The target is UPF0434 protein P24_03271, from Rhodospirillales.

Target sequence: MQVTEQEAGQGKATGRDGATGSVDPKLLEILVCPLTKGPLRYDAERQELISDQARLAYPIRDGIPIMLVDEARQLDDSELKRR

Starting nanobody, numbered sequentially along the chain: EVQLVESGGGLVQPGRSLTLSCAASGFTGRVILMGWYRQAPGKQRELVAAIVGVQIVYIDSVRGRFTISRDNAKNSIYLQMNSLRPEDTALYYCARKSKDYGTGRYGRYWGQGTQVTVSS

Computed backbone of the complex, before any changes:
């Protein structure tokens, strides 16, 4: 559902995001794992930023990387073996 | 009834400084991102600076000149803009992304913007 514009008054918040909920490529370039400060792998299929060192996958929801440890998925054994 | 109130914009000469403020109110969700985006005439809205979780990020063109900060007690963020240049001219938007505790959904919110004009 697309949120439409709101232009009444100053200081009001609107629920508008530009084109789609796609992730900002600049954030993908800059962000690091909050635990290890190490690099992240972008998994476009799962919409996750993966820290192999921390064994965590940080979700991306509505194009927003959620860089919070308690929201992250723990990698399972099969994912750890791929490395 | 959520609000993001930006302030601090204005018309200044190159080399001068401005401090932008954004006060958030009415939000009941967990903060995922708070930050500043800008849109110059004829261009797309672009990231300037943000606090993402505990990380602070800047685009290259403002690194070293702009500083974002947060005051959690006032539910506010600030953007200190030093050494302003004409290419910093834009409408500056406060942005907040949060998880709504009521629905569990992630919301994206913008203020109305505060104009910064850098011109001699």

All structures and binding outcomes here are a model's predictions, and none comes from an experiment.

## Candidate 1: Q55E, Y106I, Y109Q

The binder's Q55 rests against target L31 and V32 and hydrogen-bonds to the V32 backbone. Its Y106 lies on target R61 and I66 and hydrogen-bonds to E71, while its Y109 grazes target T14. What happens with Q55E, Y106I and Y109Q together?

Predicted affinity decreases sharply, and the model cannot place the binder with confidence. Disturbing two hydrogen-bonding residues is a plausible cause, but no single mutation can be blamed.

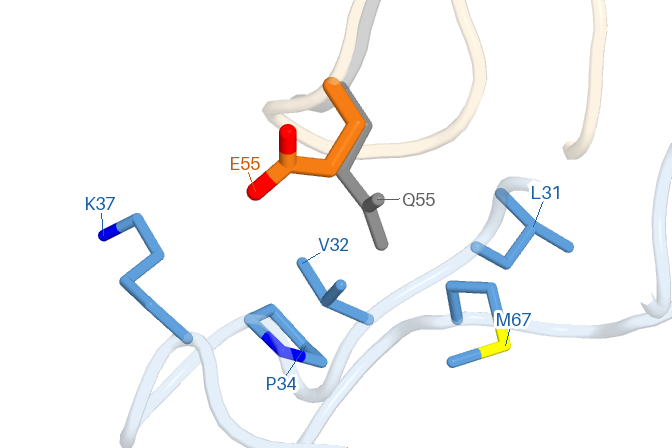
Q55E laid onto the earlier pose, with the old side chain gray, the new one orange and target L31, V32, P34, K37 and M67 blue. Here and below, any dashes link polar atoms that lie close in one sampled model; only those that persist from model to model count as bonds in the text.

## Candidate 2: L33W

In the binder's CDR1, L33 has no consistent contact with the target. Could the larger side chain of L33W supply one?

The result is a large predicted loss, with no reliable binding position. Tryptophan's double ring may be too bulky here.

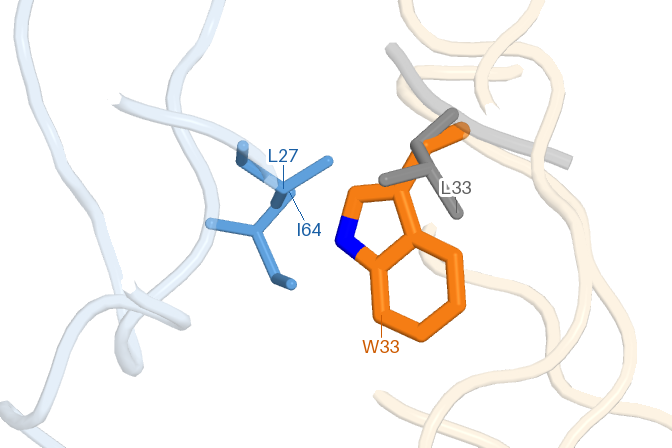
L33W beside target L27 and I64.

## Candidate 3: R30N

Also in CDR1, R30 leans on target L68 and forms salt bridges with D70 and E71. How does R30N, polar but neutral, compare?

It is predicted to diminish binding. The binder shifts, and asparagine holds no lasting contact, probably because it lacks arginine's reach and charge.

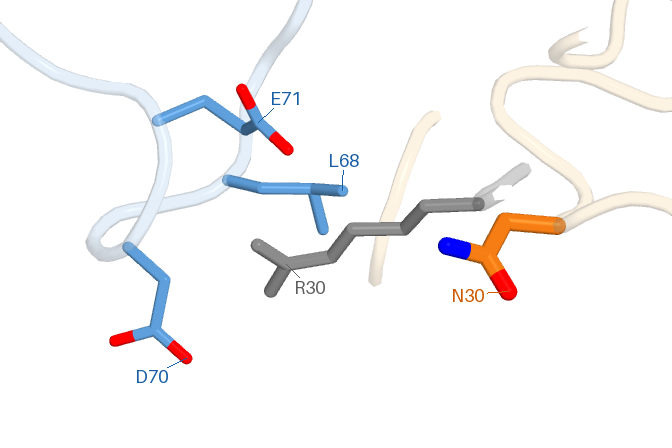
R30N with target L68, D70 and E71.

## Candidate 4: R30Y, V54I, Y109F

Suppose the same salt-bridging arginine becomes aromatic. How does R30Y fare alongside V54I and Y109F, at positions that only brush target P34 and T14, respectively?

This candidate is less likely to bind, by the model. In a shifted pose, binder Y30 still meets target L68 but forms neither salt bridge, and the other new residues make no stable contact. The missing charge is the likeliest cause, though it is not isolated.

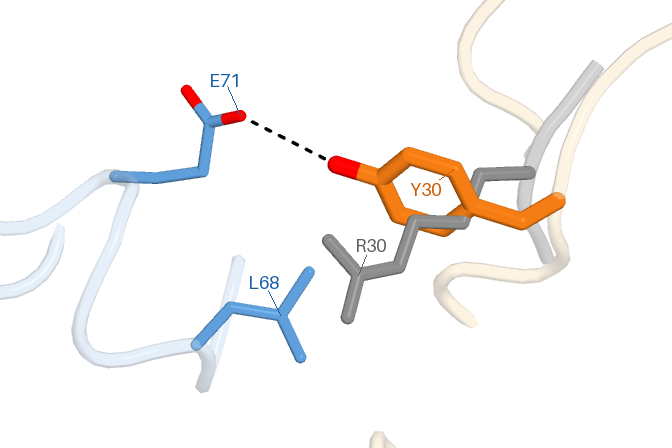
R30Y near target L68 and E71, with the old binder laid onto the new pose.

## Candidate 5: Y106W

In CDR3, Y106 covers target R61 and I66 and hydrogen-bonds to E71. Does Y106W do more with a bigger ring?

Predicted affinity decreases. The binder moves, and tryptophan touches target I66 and E71 without the hydrogen bond or the R61 contact, suggesting that tyrosine fits better.

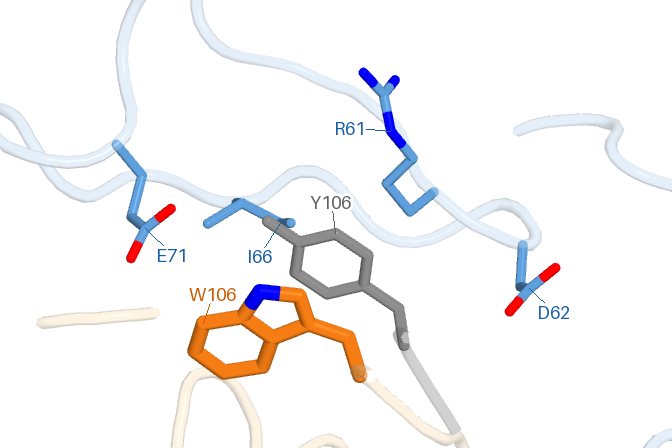
Y106W among target R61, D62, I66 and E71.

## Candidate 6: M34Q

The binder's M34, in CDR1, has no regular partner on the target. Can M34Q matter?

It is predicted to boost binding, and this becomes the best design so far. The pose changes, yet glutamine has no regular partner either, so the contacts do not explain the gain.

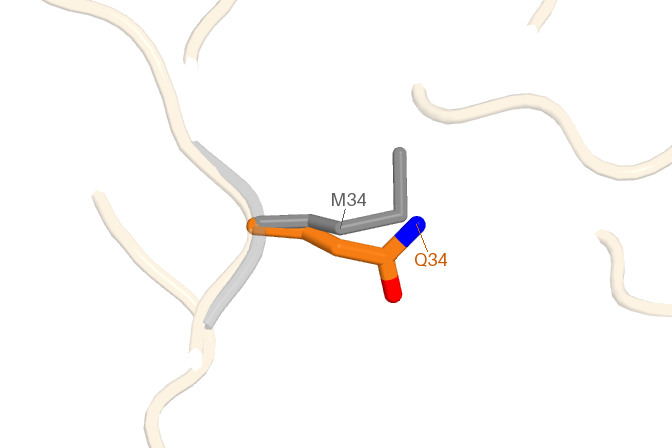
M34Q, with the old binder laid onto the new pose and no target residue close enough to draw.

## Candidate 7: Q34M, S98E, R105E

Binder Q34 and the CDR3 residues S98 and R105 all lack lasting target contacts. What if Q34M restores methionine while S98E and R105E add negative charge?

There is a predicted loss against the best design so far. The binder shifts, and none of the three engages the target. Undoing M34Q probably contributes, leaving the glutamates' role unclear.

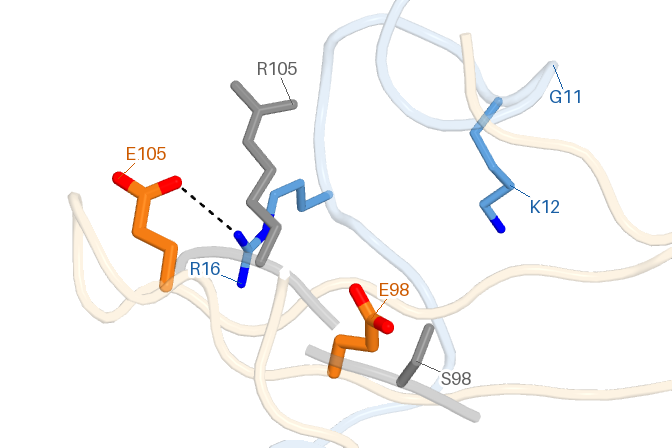
R105E and S98E with target G11, K12 and R16.

## Candidate 8: G107L

In CDR3, G107 only skims target Q10. Is it useful to add a side chain through G107L?

The model finds binding less likely. Leucine gains no firm contact in the altered pose, and the loop may need glycine's flexibility or small size.

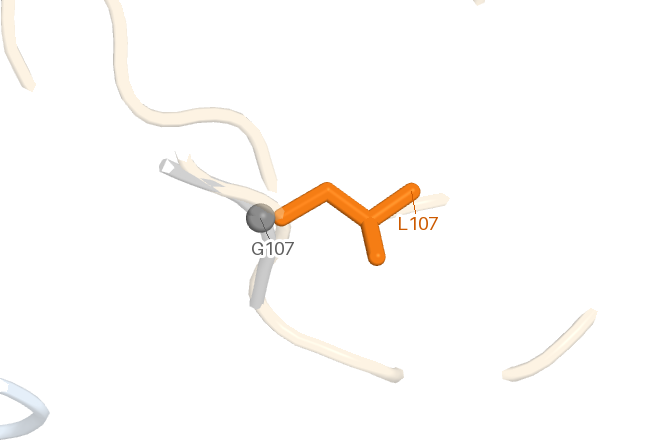
G107L, with the old binder laid onto the new pose and no target residue within drawing range.

## Candidate 9: I32M, Q55V, G107T

The binder's I32 sits against target I64 and I66, its Q55 touches and hydrogen-bonds to target V32, and its G107 skims target Q10. What comes of combining I32M, Q55V and G107T?

Predicted affinity decreases steeply, and no trustworthy pose emerges. Valine's side chain cannot make glutamine's hydrogen bond, but either other mutation could also contribute.

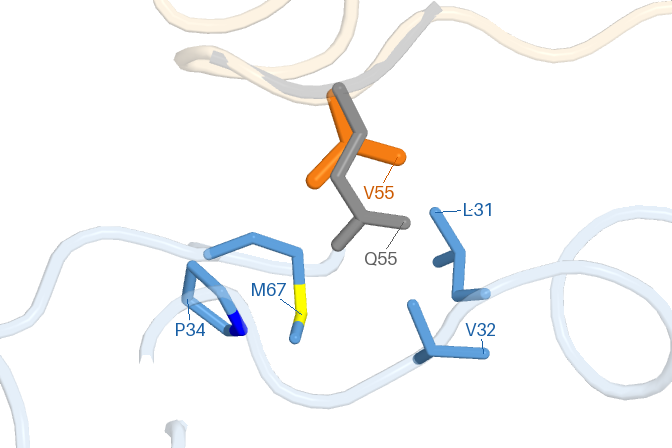
Q55V laid onto the earlier pose, with target L31, V32, P34 and M67.

## Candidate 10: Y106F

In the best design so far, Y106 contacts target R61 and I66. Does Y106F, which removes only the hydroxyl, make a difference?

It brings a predicted loss. Phenylalanine keeps both contacts, and a shift brings binder Y109 against target A13, so the contacts give no clear reason. The hydroxyl's bond to target E71 in the starting design hints at a polar role.

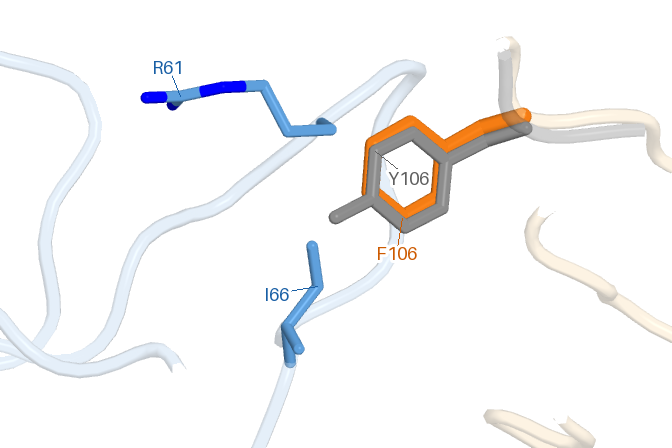
Y106F against target R61 and I66, with the old binder laid onto the new pose.

## Candidate 11: G53L

In CDR2, G53 lies just within reach of target M67 and L68. Can G53L take advantage of these hydrophobic neighbours?

The candidate is far less likely to bind, by the model, which finds no convincing placement. Leucine may crowd the site or distort the loop.

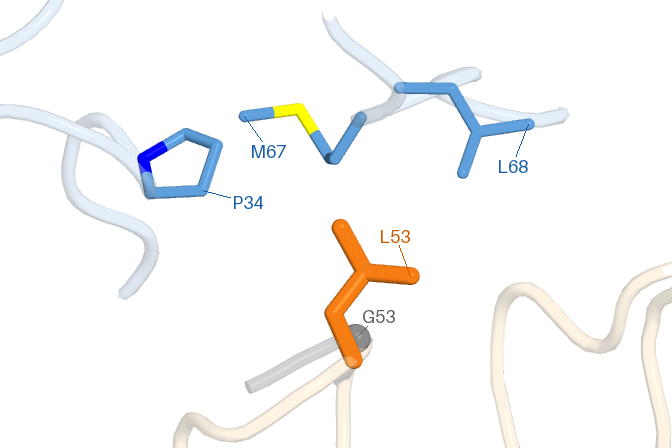
G53L near target P34, M67 and L68.

## Candidate 12: I59L

Further along CDR2, I59 rests on target K26. How much can I59L change by moving one branch of the side chain?

Enough that predicted affinity decreases. The contact disappears, and the shifted binder puts its R105 near target R16. Both the lost packing and repulsion between the arginines may count.

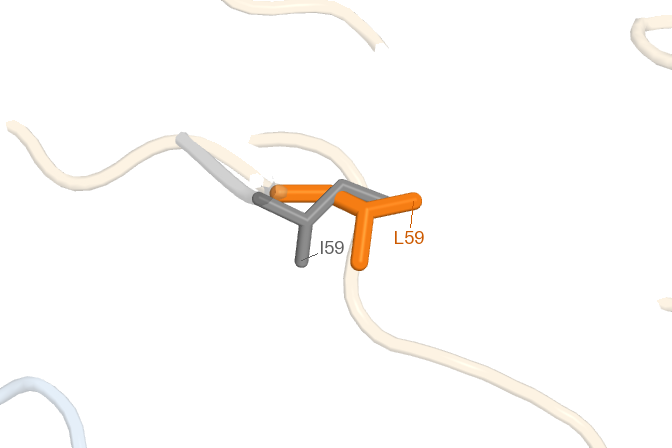
I59L, with the old binder laid onto the new pose and no target residue near enough to show.

## Candidate 13: R30S

Binder R30 still touches target L68 and pairs with D70 and E71. Will the small hydroxyl side chain of R30S serve?

The mutation is predicted to diminish binding. Serine finds no lasting partner, and as the pose moves, binder K99 also loses its salt bridge to target E71. Arginine may help hold that pairing in place.

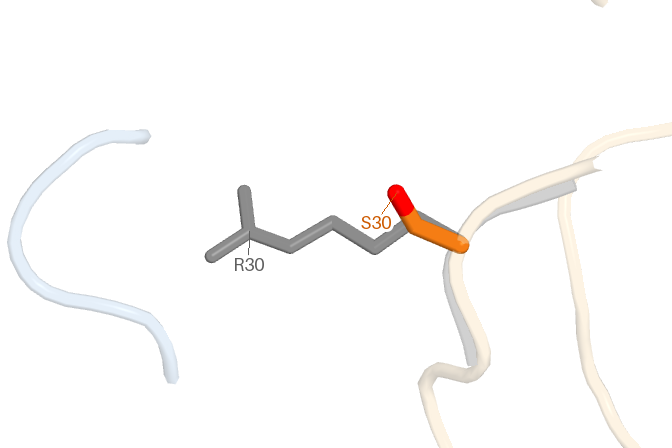
R30S, with the old binder laid onto the new pose and no target residue close enough to appear.

## Candidate 14: K97F

At the base of CDR3, K97 lies against target I64. What does K97F achieve by trading charge for a ring?

Predicted affinity increases, and F97 joins Q34 in the best design so far. With the pose adjusted, the ring contacts target R61, D62 and I64. Lysine had no salt bridge to the target to give up, so a broader nonpolar surface probably uses the space better.

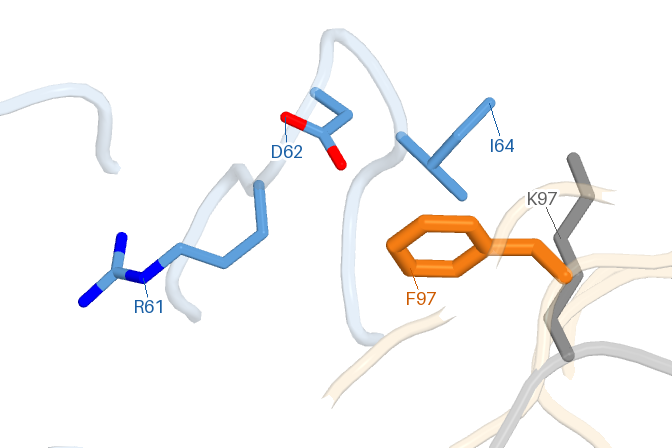
K97F with target R61, D62 and I64.

## Candidate 15: R30H

Can R30H preserve the binder arginine's hold on target L68, D70 and E71?

A predicted loss follows, and histidine keeps none of those contacts. It is shorter and mostly neutral, consistent with a need for a long, positively charged side chain.

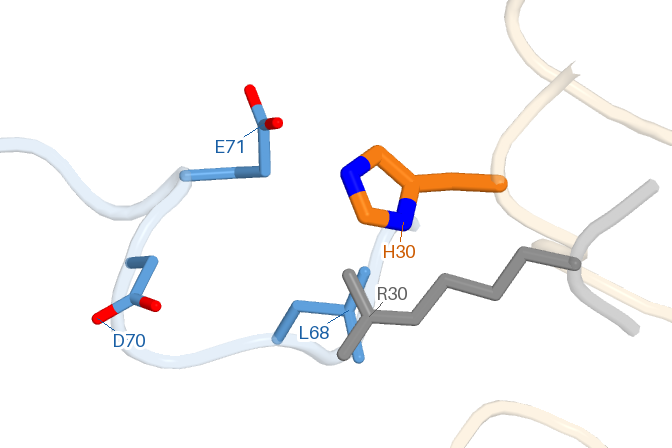
R30H near target L68, D70 and E71.

## Candidate 16: L33Y, G53A, R105E

Binder L33 now touches target I64, while binder G53 and R105 have no stable contacts. What should we expect from L33Y, G53A and R105E together?

They give a predicted gain, and all three are carried forward. In the new pose, tyrosine keeps the I64 contact, alanine meets target M67 and L68, and glutamate stays unengaged. Alanine and tyrosine may fit where the bulkier G53L and L33W do not, although the surrounding design has changed and the credit cannot be divided.

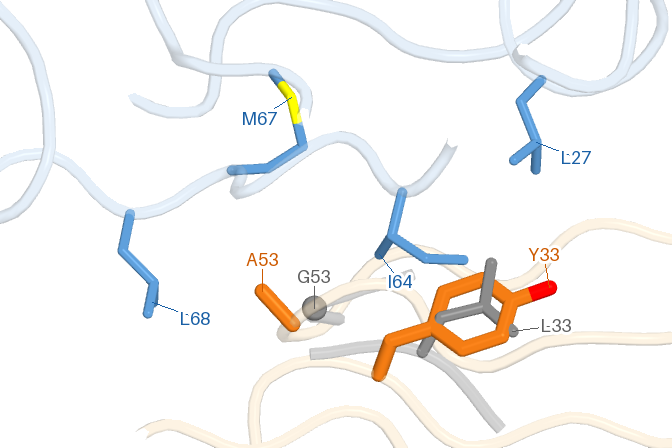
L33Y and G53A with target L27, I64, M67 and L68.

## Candidate 17: F97M

Binder F97 now spans target R61, D62, I64 and I66. What happens when F97M replaces the ring with a flexible chain?

Predicted affinity is essentially unchanged, so F97 stays. Methionine keeps all but the D62 contact, and the shifted binder's R108 hydrogen-bonds to that target residue's backbone. Nonpolar bulk seems to matter more than aromaticity, though the new bond may compensate.

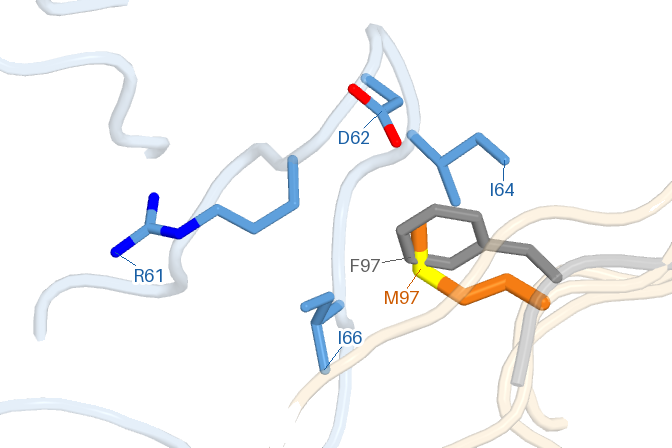
F97M among target R61, D62, I64 and I66.

## What this target wants from a binder

The best design overall is candidate 16, carrying L33Y, M34Q, G53A, K97F and R105E. By the model, it is far more likely to bind than the starting nanobody, and its interface is confidently predicted.

Final sequence: EVQLVESGGGLVQPGRSLTLSCAASGFTGRVIYQGWYRQAPGKQRELVAAIVAVQIVYIDSVRGRFTISRDNAKNSIYLQMNSLRPEDTALYYCARFSKDYGTGEYGRYWGQGTQVTVSS

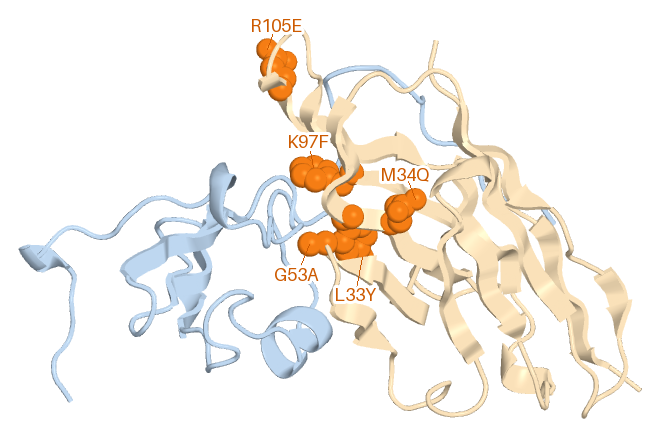
The final complex, with the target pale blue, the binder pale orange and side chains that differ from the start as orange spheres.

The predictions favor nonpolar cover for the target loop containing I64, I66, M67 and L68. Binder I32, Y33, V52, A53 and F97 provide it, with methionine about as good at 97. Nearby, binder L47 and V57 cover target L27, and binder Q55 hydrogen-bonds to the backbone of target V32.

They also favor complementary charges: binder R30 against target D70 and E71, binder K99 against E71, and binder D60 against target K26. Tyrosine is preferred at binder position 106, where it lies on target R61 and I66 and hydrogen-bonds to E71. Glutamine is preferred to methionine at 34, apparently through an indirect effect.

On the binder, the predictions argue against replacing R30 or Y106, against leucine at 59 or 107, and especially against tryptophan at 33 or leucine at 53.